Mutations in a nanobody modelled against a Ner DNA-binding domain

The target was a Rhodobacterales protein containing a Ner winged helix-turn-helix DNA-binding domain; the sequence used may be only one domain of it.

Target sequence: MRHNDIPIDRARHARIKCELEIRGLKLTDLAQRIGVGASAVSSVSLGKSRSEKIEKYLASVLNQSVEELFPERYAQSEVAEEQSPGNAVNP

Starting nanobody (VHH) sequence: QVQLVESGGGLVQPGGSLRLSCAASGFTFSSAIMNWYRQVPGQGLEWVTSINISGNTYYADSVKGRFTVSRDNPKSTVSLQMNSLKPEDTGVYYCMALDQSRGFIEHWGQGTQVTVSS

Computed backbone of the complex, before any changes:
């Protein structure tokens, strides 16, 4: 298994599941409430996929910012380039 | 003042149909993920279906193929068409809005009674 093919973060994923369990929640409960597939929240939590909506929702449920929860996914500020405006409109 | 008001509940025979409606006000409806939950006698609150802002729908296994959720953003309503109703579908049906524009807070309706009995 090559390191660059699966950017999985199992430690953060386990921490997210633990924090949800403390609050009486499962990843599938979040998927139901936000209207996505049953494994979509888990996939985003692990790093198998990206979704700004799911990341923001996870952060909201855990009372954190997205930058705190997923620092490597929102770390564009370290690059001094004007071409990184987040033109990502999240409907 | 946020409000969700369910309507369309009633008494129906097994195999019958009902159409529930949920009228929303006081928030940006088009930015909310809409959900139906039900409280079945002797059981906890059960998720039934969701429809997201893109119109994609998701259903609990127990209702797939029988229930259809839809939304009308200009009218700020979500509807639930329930066909082939069974006695186990009896319960109080609640509309819930997950409001993305207000930090994903949940808005809940007061519920409408559905009774499926011969």

The site on the target comprised the helical residues Gln32, Arg33 and Ile34, the adjoining loop of Gly35, Val36 and Gly37, and a second helical stretch bearing Lys53, Lys56, Tyr57 and Ser60. Residues are numbered sequentially along each chain, not by an antibody scheme. All structures and effects reported here were computed from predicted complexes, not measured. Each mutant was made from, and compared with, the working design, meaning the best binder sequence up to that point.

(1) Changing asparagine 52 to serine in CDR2 was strongly disfavored by the calculation. Asn52 had hydrogen-bonded to the backbone of target Gly35 and packed against that residue, whereas the mutant could not be placed reliably on the target. Glycine leaves its backbone exposed to a polar partner, and the shorter serine may have been unable to reach it.

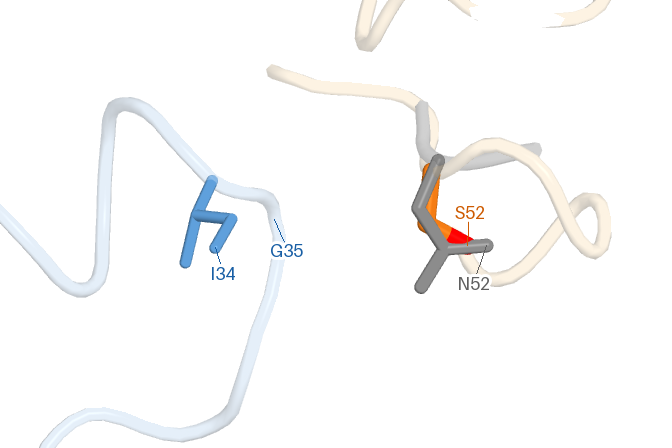
Asparagine 52 to serine, overlaid on the working design's pose near target Ile34 and Gly35, with the old side chain gray, the new one orange and target residues blue. Only one of the repeated predictions is pictured each time, with dashes for its possible hydrogen bonds; some don't hold up in repeat predictions, and the text doesn't count them.

(2) With asparagine 52 to tyrosine, the modelled interaction became much weaker, and no dependable complex emerged. Tyrosine can also donate a hydrogen bond, but from the far end of a large ring. The close approach to target Gly35 probably required the size and geometry of the asparagine amide.

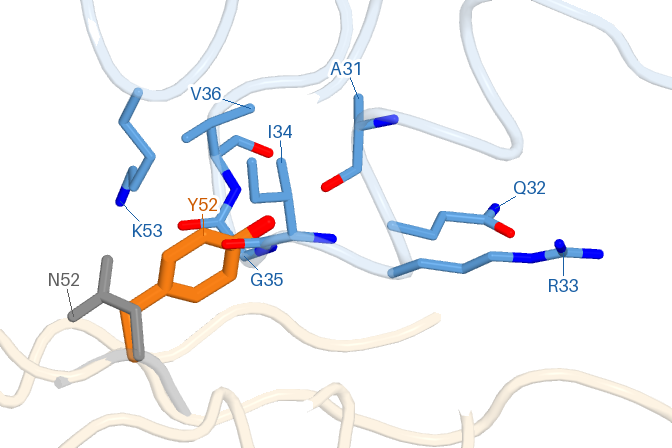
Asparagine 52 to tyrosine, overlaid on the working design's pose beside target residues Ala31 to Val36 and Lys53.

(3) Mutation of isoleucine 33 to valine in CDR1 was computed to be favorable, and this mutant became the working design. Both side chains packed against target Ile34, so the contacts did not explain the gain. Valine keeps the branched, nonpolar shape with one carbon fewer and may have fitted more easily.

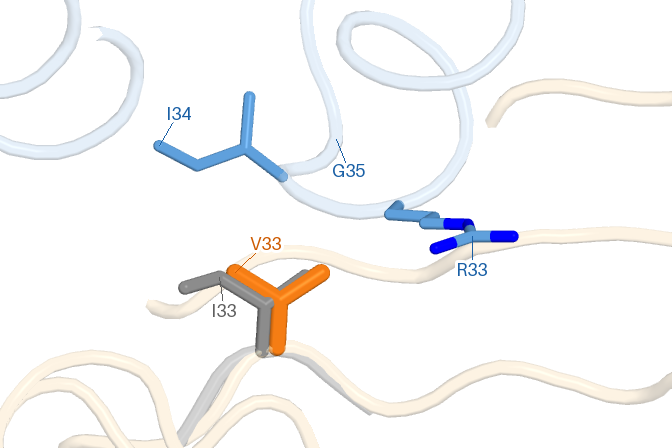
Isoleucine 33 to valine, with target Arg33, Ile34 and Gly35.

(4) The calculation strongly disfavored glutamine 100 to glutamate in CDR3. Gln100 had only grazed target Lys53, yet the mutant's position on the target was uncertain. A negative charge near a lysine would ordinarily seem suitable, and this marginal contact did not account for so large an effect.

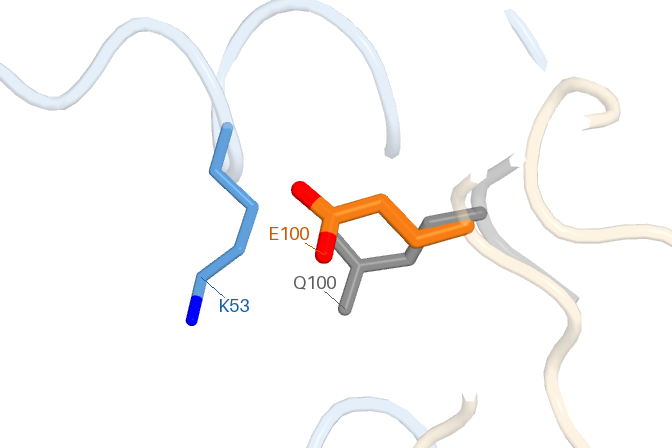
Glutamine 100 to glutamate, overlaid on the working design's pose near target Lys53.

(5) Replacing tyrosine 58 with tryptophan in CDR2 made the modelled interaction weaker. Tyr58 had lain against target Gly35 and Val36, and Trp58 kept both contacts while extending to Gly37. Wider coverage of the loop was therefore not enough; the larger ring may have sat less comfortably on it.

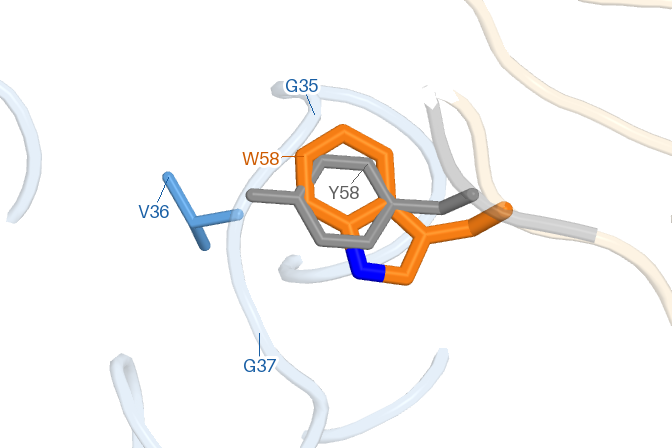
Tyrosine 58 to tryptophan, with target Gly35, Val36 and Gly37.

(6) Asparagine 52 to leucine, leucine 98 to lysine and glutamate 106 to arginine were together computed to be highly unfavorable. No reliable binding mode remained. Leucine could not supply the hydrogen bond from Asn52 to target Gly35. In CDR3, Leu98 had packed against target Arg33, Ile34 and Tyr57, and Glu106 had formed a salt bridge with that arginine. Two new positive charges nearby could have repelled it, although the three effects were not separable.

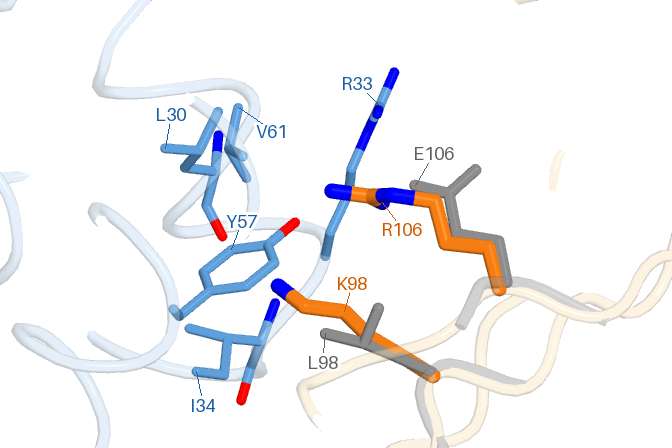
Leucine 98 to lysine and glutamate 106 to arginine, overlaid on the working design's pose near target Arg33, Ile34 and Tyr57.

(7) Phenylalanine 104 to valine, in CDR3, greatly weakened the modelled interaction. In the working design, the ring had rested on target Ile34, Lys56, Tyr57 and Ser60, linking the two helical parts of the site. The mutant lacked a well-defined placement, probably because valine was too small to span that surface.

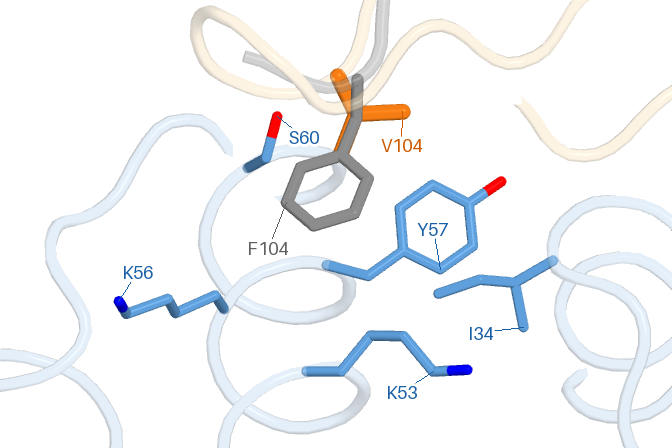
Phenylalanine 104 to valine, overlaid on the working design's pose among target Ile34, Lys53, Lys56, Tyr57 and Ser60.

(8) Substitution of asparagine 52 by arginine was heavily disfavored by the calculation, which gave no trustworthy arrangement of the two proteins. Arginine has several hydrogen-bond donors, but they lie at the end of a long, charged side chain. As with serine and tyrosine, the ability to donate a bond apparently did not replace the fit of asparagine against target Gly35.

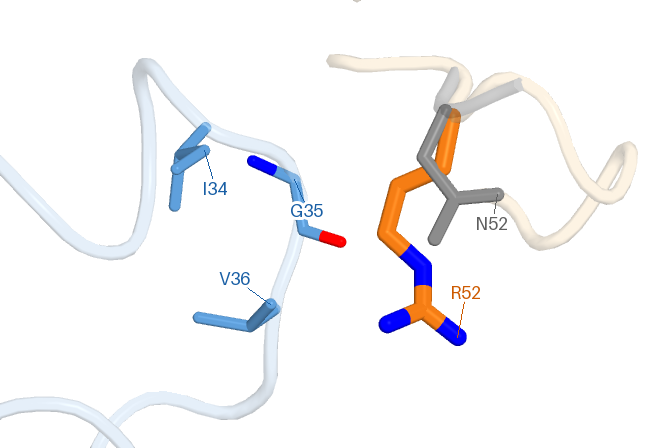
Asparagine 52 to arginine, overlaid on the working design's pose near target Ile34, Gly35 and Val36.

(9) Combining serine 50 to arginine, leucine 98 to arginine and glycine 103 to methionine made the modelled interaction far weaker and left the docking unresolved. Ser50 in CDR2 had hydrogen-bonded to the backbone of target Gln32, and Gly103 in CDR3 had used its own backbone to bond with target Ser60. Added bulk could have disrupted either close approach, while Arg98 replaced nonpolar packing with a like charge near target Arg33. No single cause could be assigned.

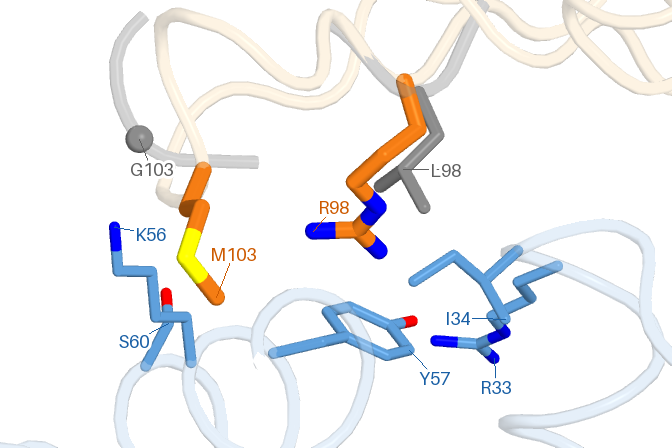
Leucine 98 to arginine and glycine 103 to methionine, overlaid on the working design's pose near target Arg33, Ile34, Lys56, Tyr57 and Ser60.

(10) A mutant carrying asparagine 35 to arginine, leucine 98 to isoleucine and phenylalanine 104 to leucine was computed to be very unfavorable. Its orientation could not be established. Asn35 in CDR1 had packed against target Arg33 and hydrogen-bonded to its backbone, a position likely ill-suited to another arginine. The other two mutations stayed nonpolar but reshaped the surface facing target Ile34 and Tyr57, so any of the three could have contributed.

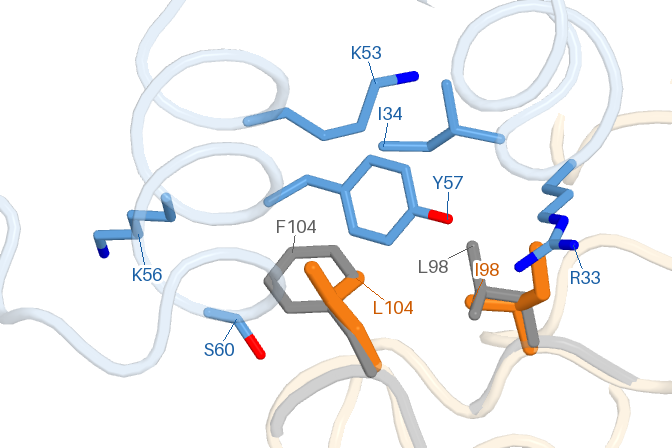
Phenylalanine 104 to leucine and leucine 98 to isoleucine, overlaid on the working design's pose near target Arg33, Ile34, Lys56, Tyr57 and Ser60.

(11) On mutation of leucine 98 to phenylalanine, the modelled interaction weakened sharply. Leu98 had nestled against target Arg33, Ile34 and Tyr57, but no credible complex was obtained with the ring in its place. Because both residues are hydrophobic, the result suggested that size and shape mattered here as well.

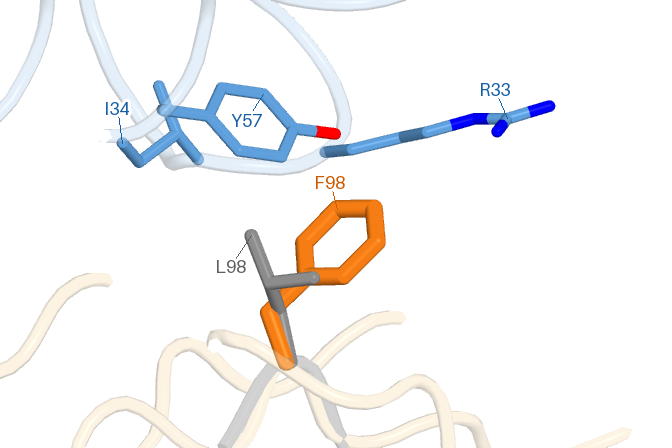
Leucine 98 to phenylalanine, overlaid on the working design's pose near target Arg33, Ile34 and Tyr57.

(12) Valine 33 to methionine, methionine 96 to aspartate and phenylalanine 104 to histidine were jointly disfavored by a wide computed margin, with no settled binding geometry. Binder Val33 had contacted target Ile34, and Met96 in CDR3 had packed against target Arg33. The mutations lengthened the first side chain, put a short acid in place of the second, and made the ring at 104 smaller and more polar. Each could have impaired packing, but none was isolated.

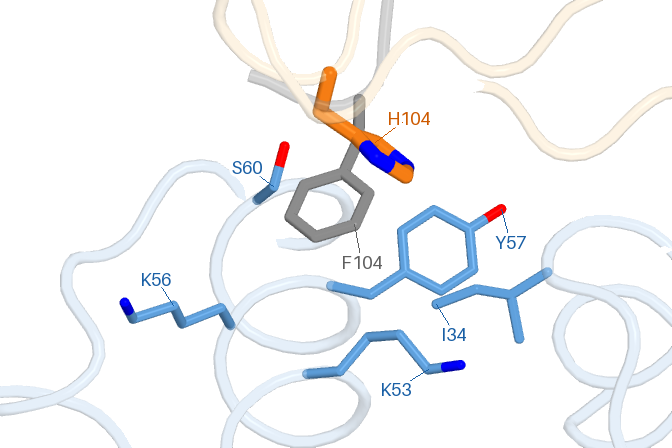
Phenylalanine 104 to histidine, overlaid on the working design's pose among target Ile34, Lys53, Lys56, Tyr57 and Ser60.

(13) Changing asparagine 35 to tyrosine was computed to be strongly unfavorable. The compact amide had bonded to the backbone of target Arg33, whereas the mutant had no reliably predicted contacts. A bulky ring probably could not be accommodated so close to the target helix.

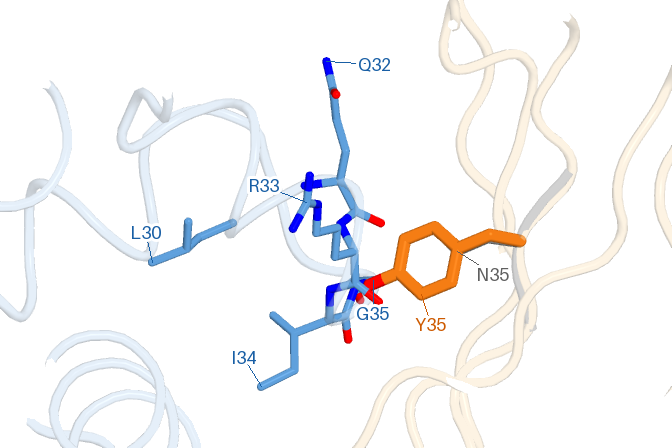
Asparagine 35 to tyrosine, overlaid on the working design's pose near target Gln32, Arg33, Ile34 and Gly35.

(14) The modelled interaction was much weaker after serine 50 to aspartate, and the placement of the binder became doubtful. Ser50 had hydrogen-bonded to the backbone of target Gln32. If its hydroxyl was donating to a carbonyl oxygen, a charged carboxylate could not have taken over that role and might have been repelled.

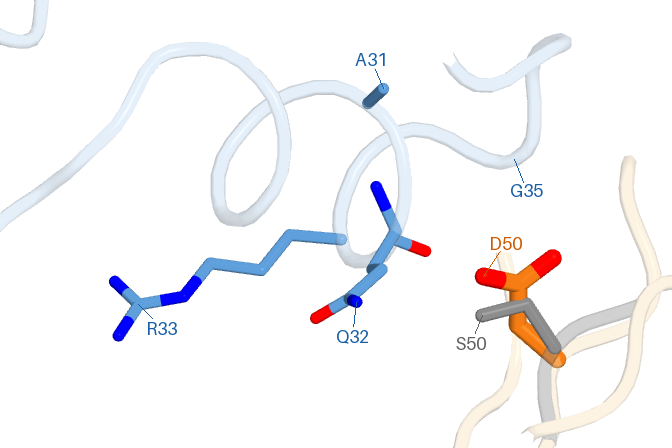
Serine 50 to aspartate, overlaid on the working design's pose near target Ala31, Gln32, Arg33 and Gly35.

(15) Isoleucine 53 to glutamate, tyrosine 58 to phenylalanine and glutamine 100 to glutamate were together favored by the calculation, and all three passed into the working design. Binder Ile53 in CDR2 had made no consistent contact, but Glu53 formed a salt bridge with target Lys53. Phe58 kept the packing on target Gly35 and Val36 and added Gly37, while Glu100, like the glutamine, only brushed the lysine.

The salt bridge was a plausible source of the gain, but it was not tested separately. The Gly37 contact had also appeared in the disfavored tryptophan mutant. Glu100 had been strongly disfavored alone, so its effect evidently depended on the accompanying mutations.

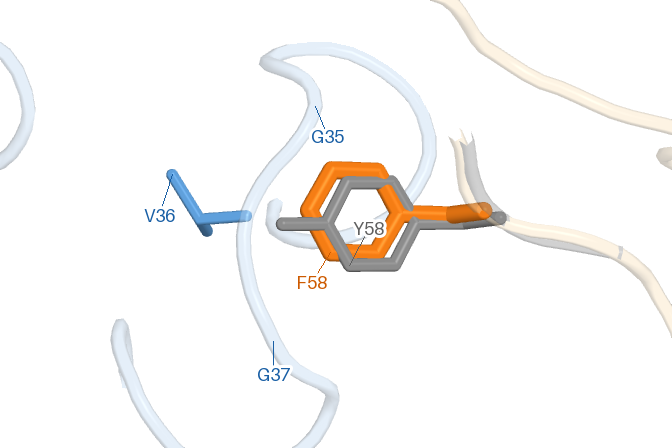
Tyrosine 58 to phenylalanine, with target Gly35, Val36 and Gly37.

(16) Phenylalanine 104 to isoleucine produced a far weaker modelled interaction. Ile104 still touched target Lys56 and Tyr57 but no longer reached Ile34 or Ser60. Elsewhere, binder Gly103 lost its hydrogen bond to target Ser60, Leu98 its packing on target Arg33, and Phe58 its contact with target Gly37. These losses suggested that the ring helped to seat the whole binder, consistent with the valine result.

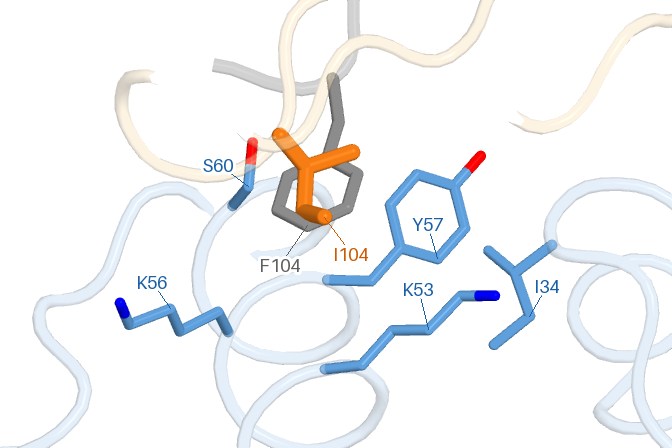
Phenylalanine 104 to isoleucine, with target Ile34, Lys53, Lys56, Tyr57 and Ser60.

(17) The calculation strongly disfavored the combination of asparagine 35 to histidine, phenylalanine 58 to threonine and methionine 96 to glutamine. His35 preserved both the packing and the backbone hydrogen bond with target Arg33. However, Thr58 lost the contacts with the target loop, Gln96 no longer lay steadily against target Arg33, and the salt bridge from binder Glu106 disappeared. Lost packing was a likely cause, although the mutations could not be ranked.

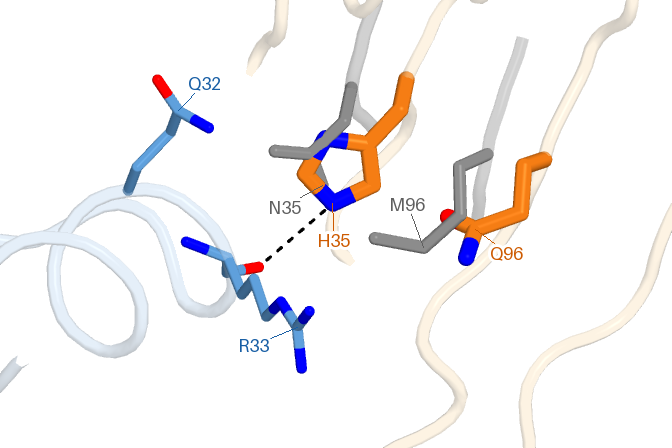
Asparagine 35 to histidine and methionine 96 to glutamine, with target Gln32 and Arg33.

The best design overall was mutant 15, which carried isoleucine 33 to valine, isoleucine 53 to glutamate, tyrosine 58 to phenylalanine and glutamine 100 to glutamate. Its modelled interaction was much stronger than that of the starting nanobody, and its interface was predicted with confidence.

Final sequence: QVQLVESGGGLVQPGGSLRLSCAASGFTFSSAVMNWYRQVPGQGLEWVTSINESGNTFYADSVKGRFTVSRDNPKSTVSLQMNSLKPEDTGVYYCMALDESRGFIEHWGQGTQVTVSS

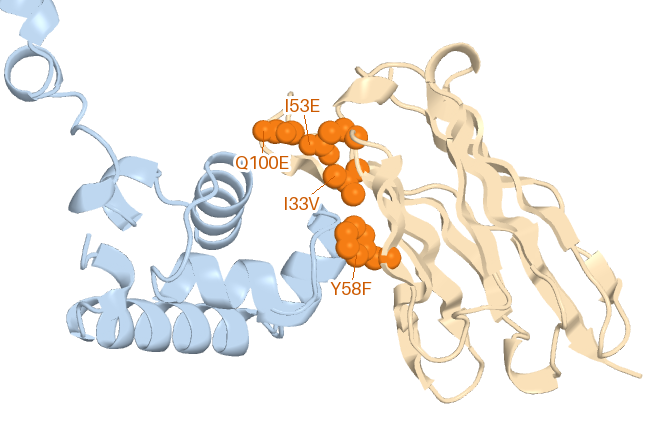
The whole final complex, with the target pale blue, the binder pale orange and the side chains that differ from the start as orange spheres.

Against this target, the predictions favored compact polar side chains along the exposed backbone. Binder Ser50, Asn35 and Asn52 bonded to target Gln32, Arg33 and Gly35, respectively, and every mutant that altered one of them was disfavored. Binder Gly103 added a bond from its own backbone to target Ser60.

The preferred nonpolar surface was closely sized: binder Val33 against target Ile34, Leu98 against target Arg33, Ile34 and Tyr57, and the ring of Phe104 across target Ile34, Lys56, Tyr57 and Ser60. A single aromatic ring at binder position 58 suited the target's Gly35 to Gly37 loop. Binder Met96 and framework Trp47 packed on target Arg33 and Gln32, respectively, while Glu106 and Glu53 paired with target Arg33 and Lys53. The evidence for positions 53, 96, 103 and 106 came only from combined mutations, and position 47 was not varied.

The calculations argued against replacing binder Asn52, introducing an acid at 50, placing large rings at 35 or 98, enlarging the ring at 58, or putting a smaller aliphatic residue at 104. Every mutant that added positive charge near target Arg33 was also disfavored, though each carried other changes. Added negative charge was favored only in the combination where a new glutamate formed a salt bridge.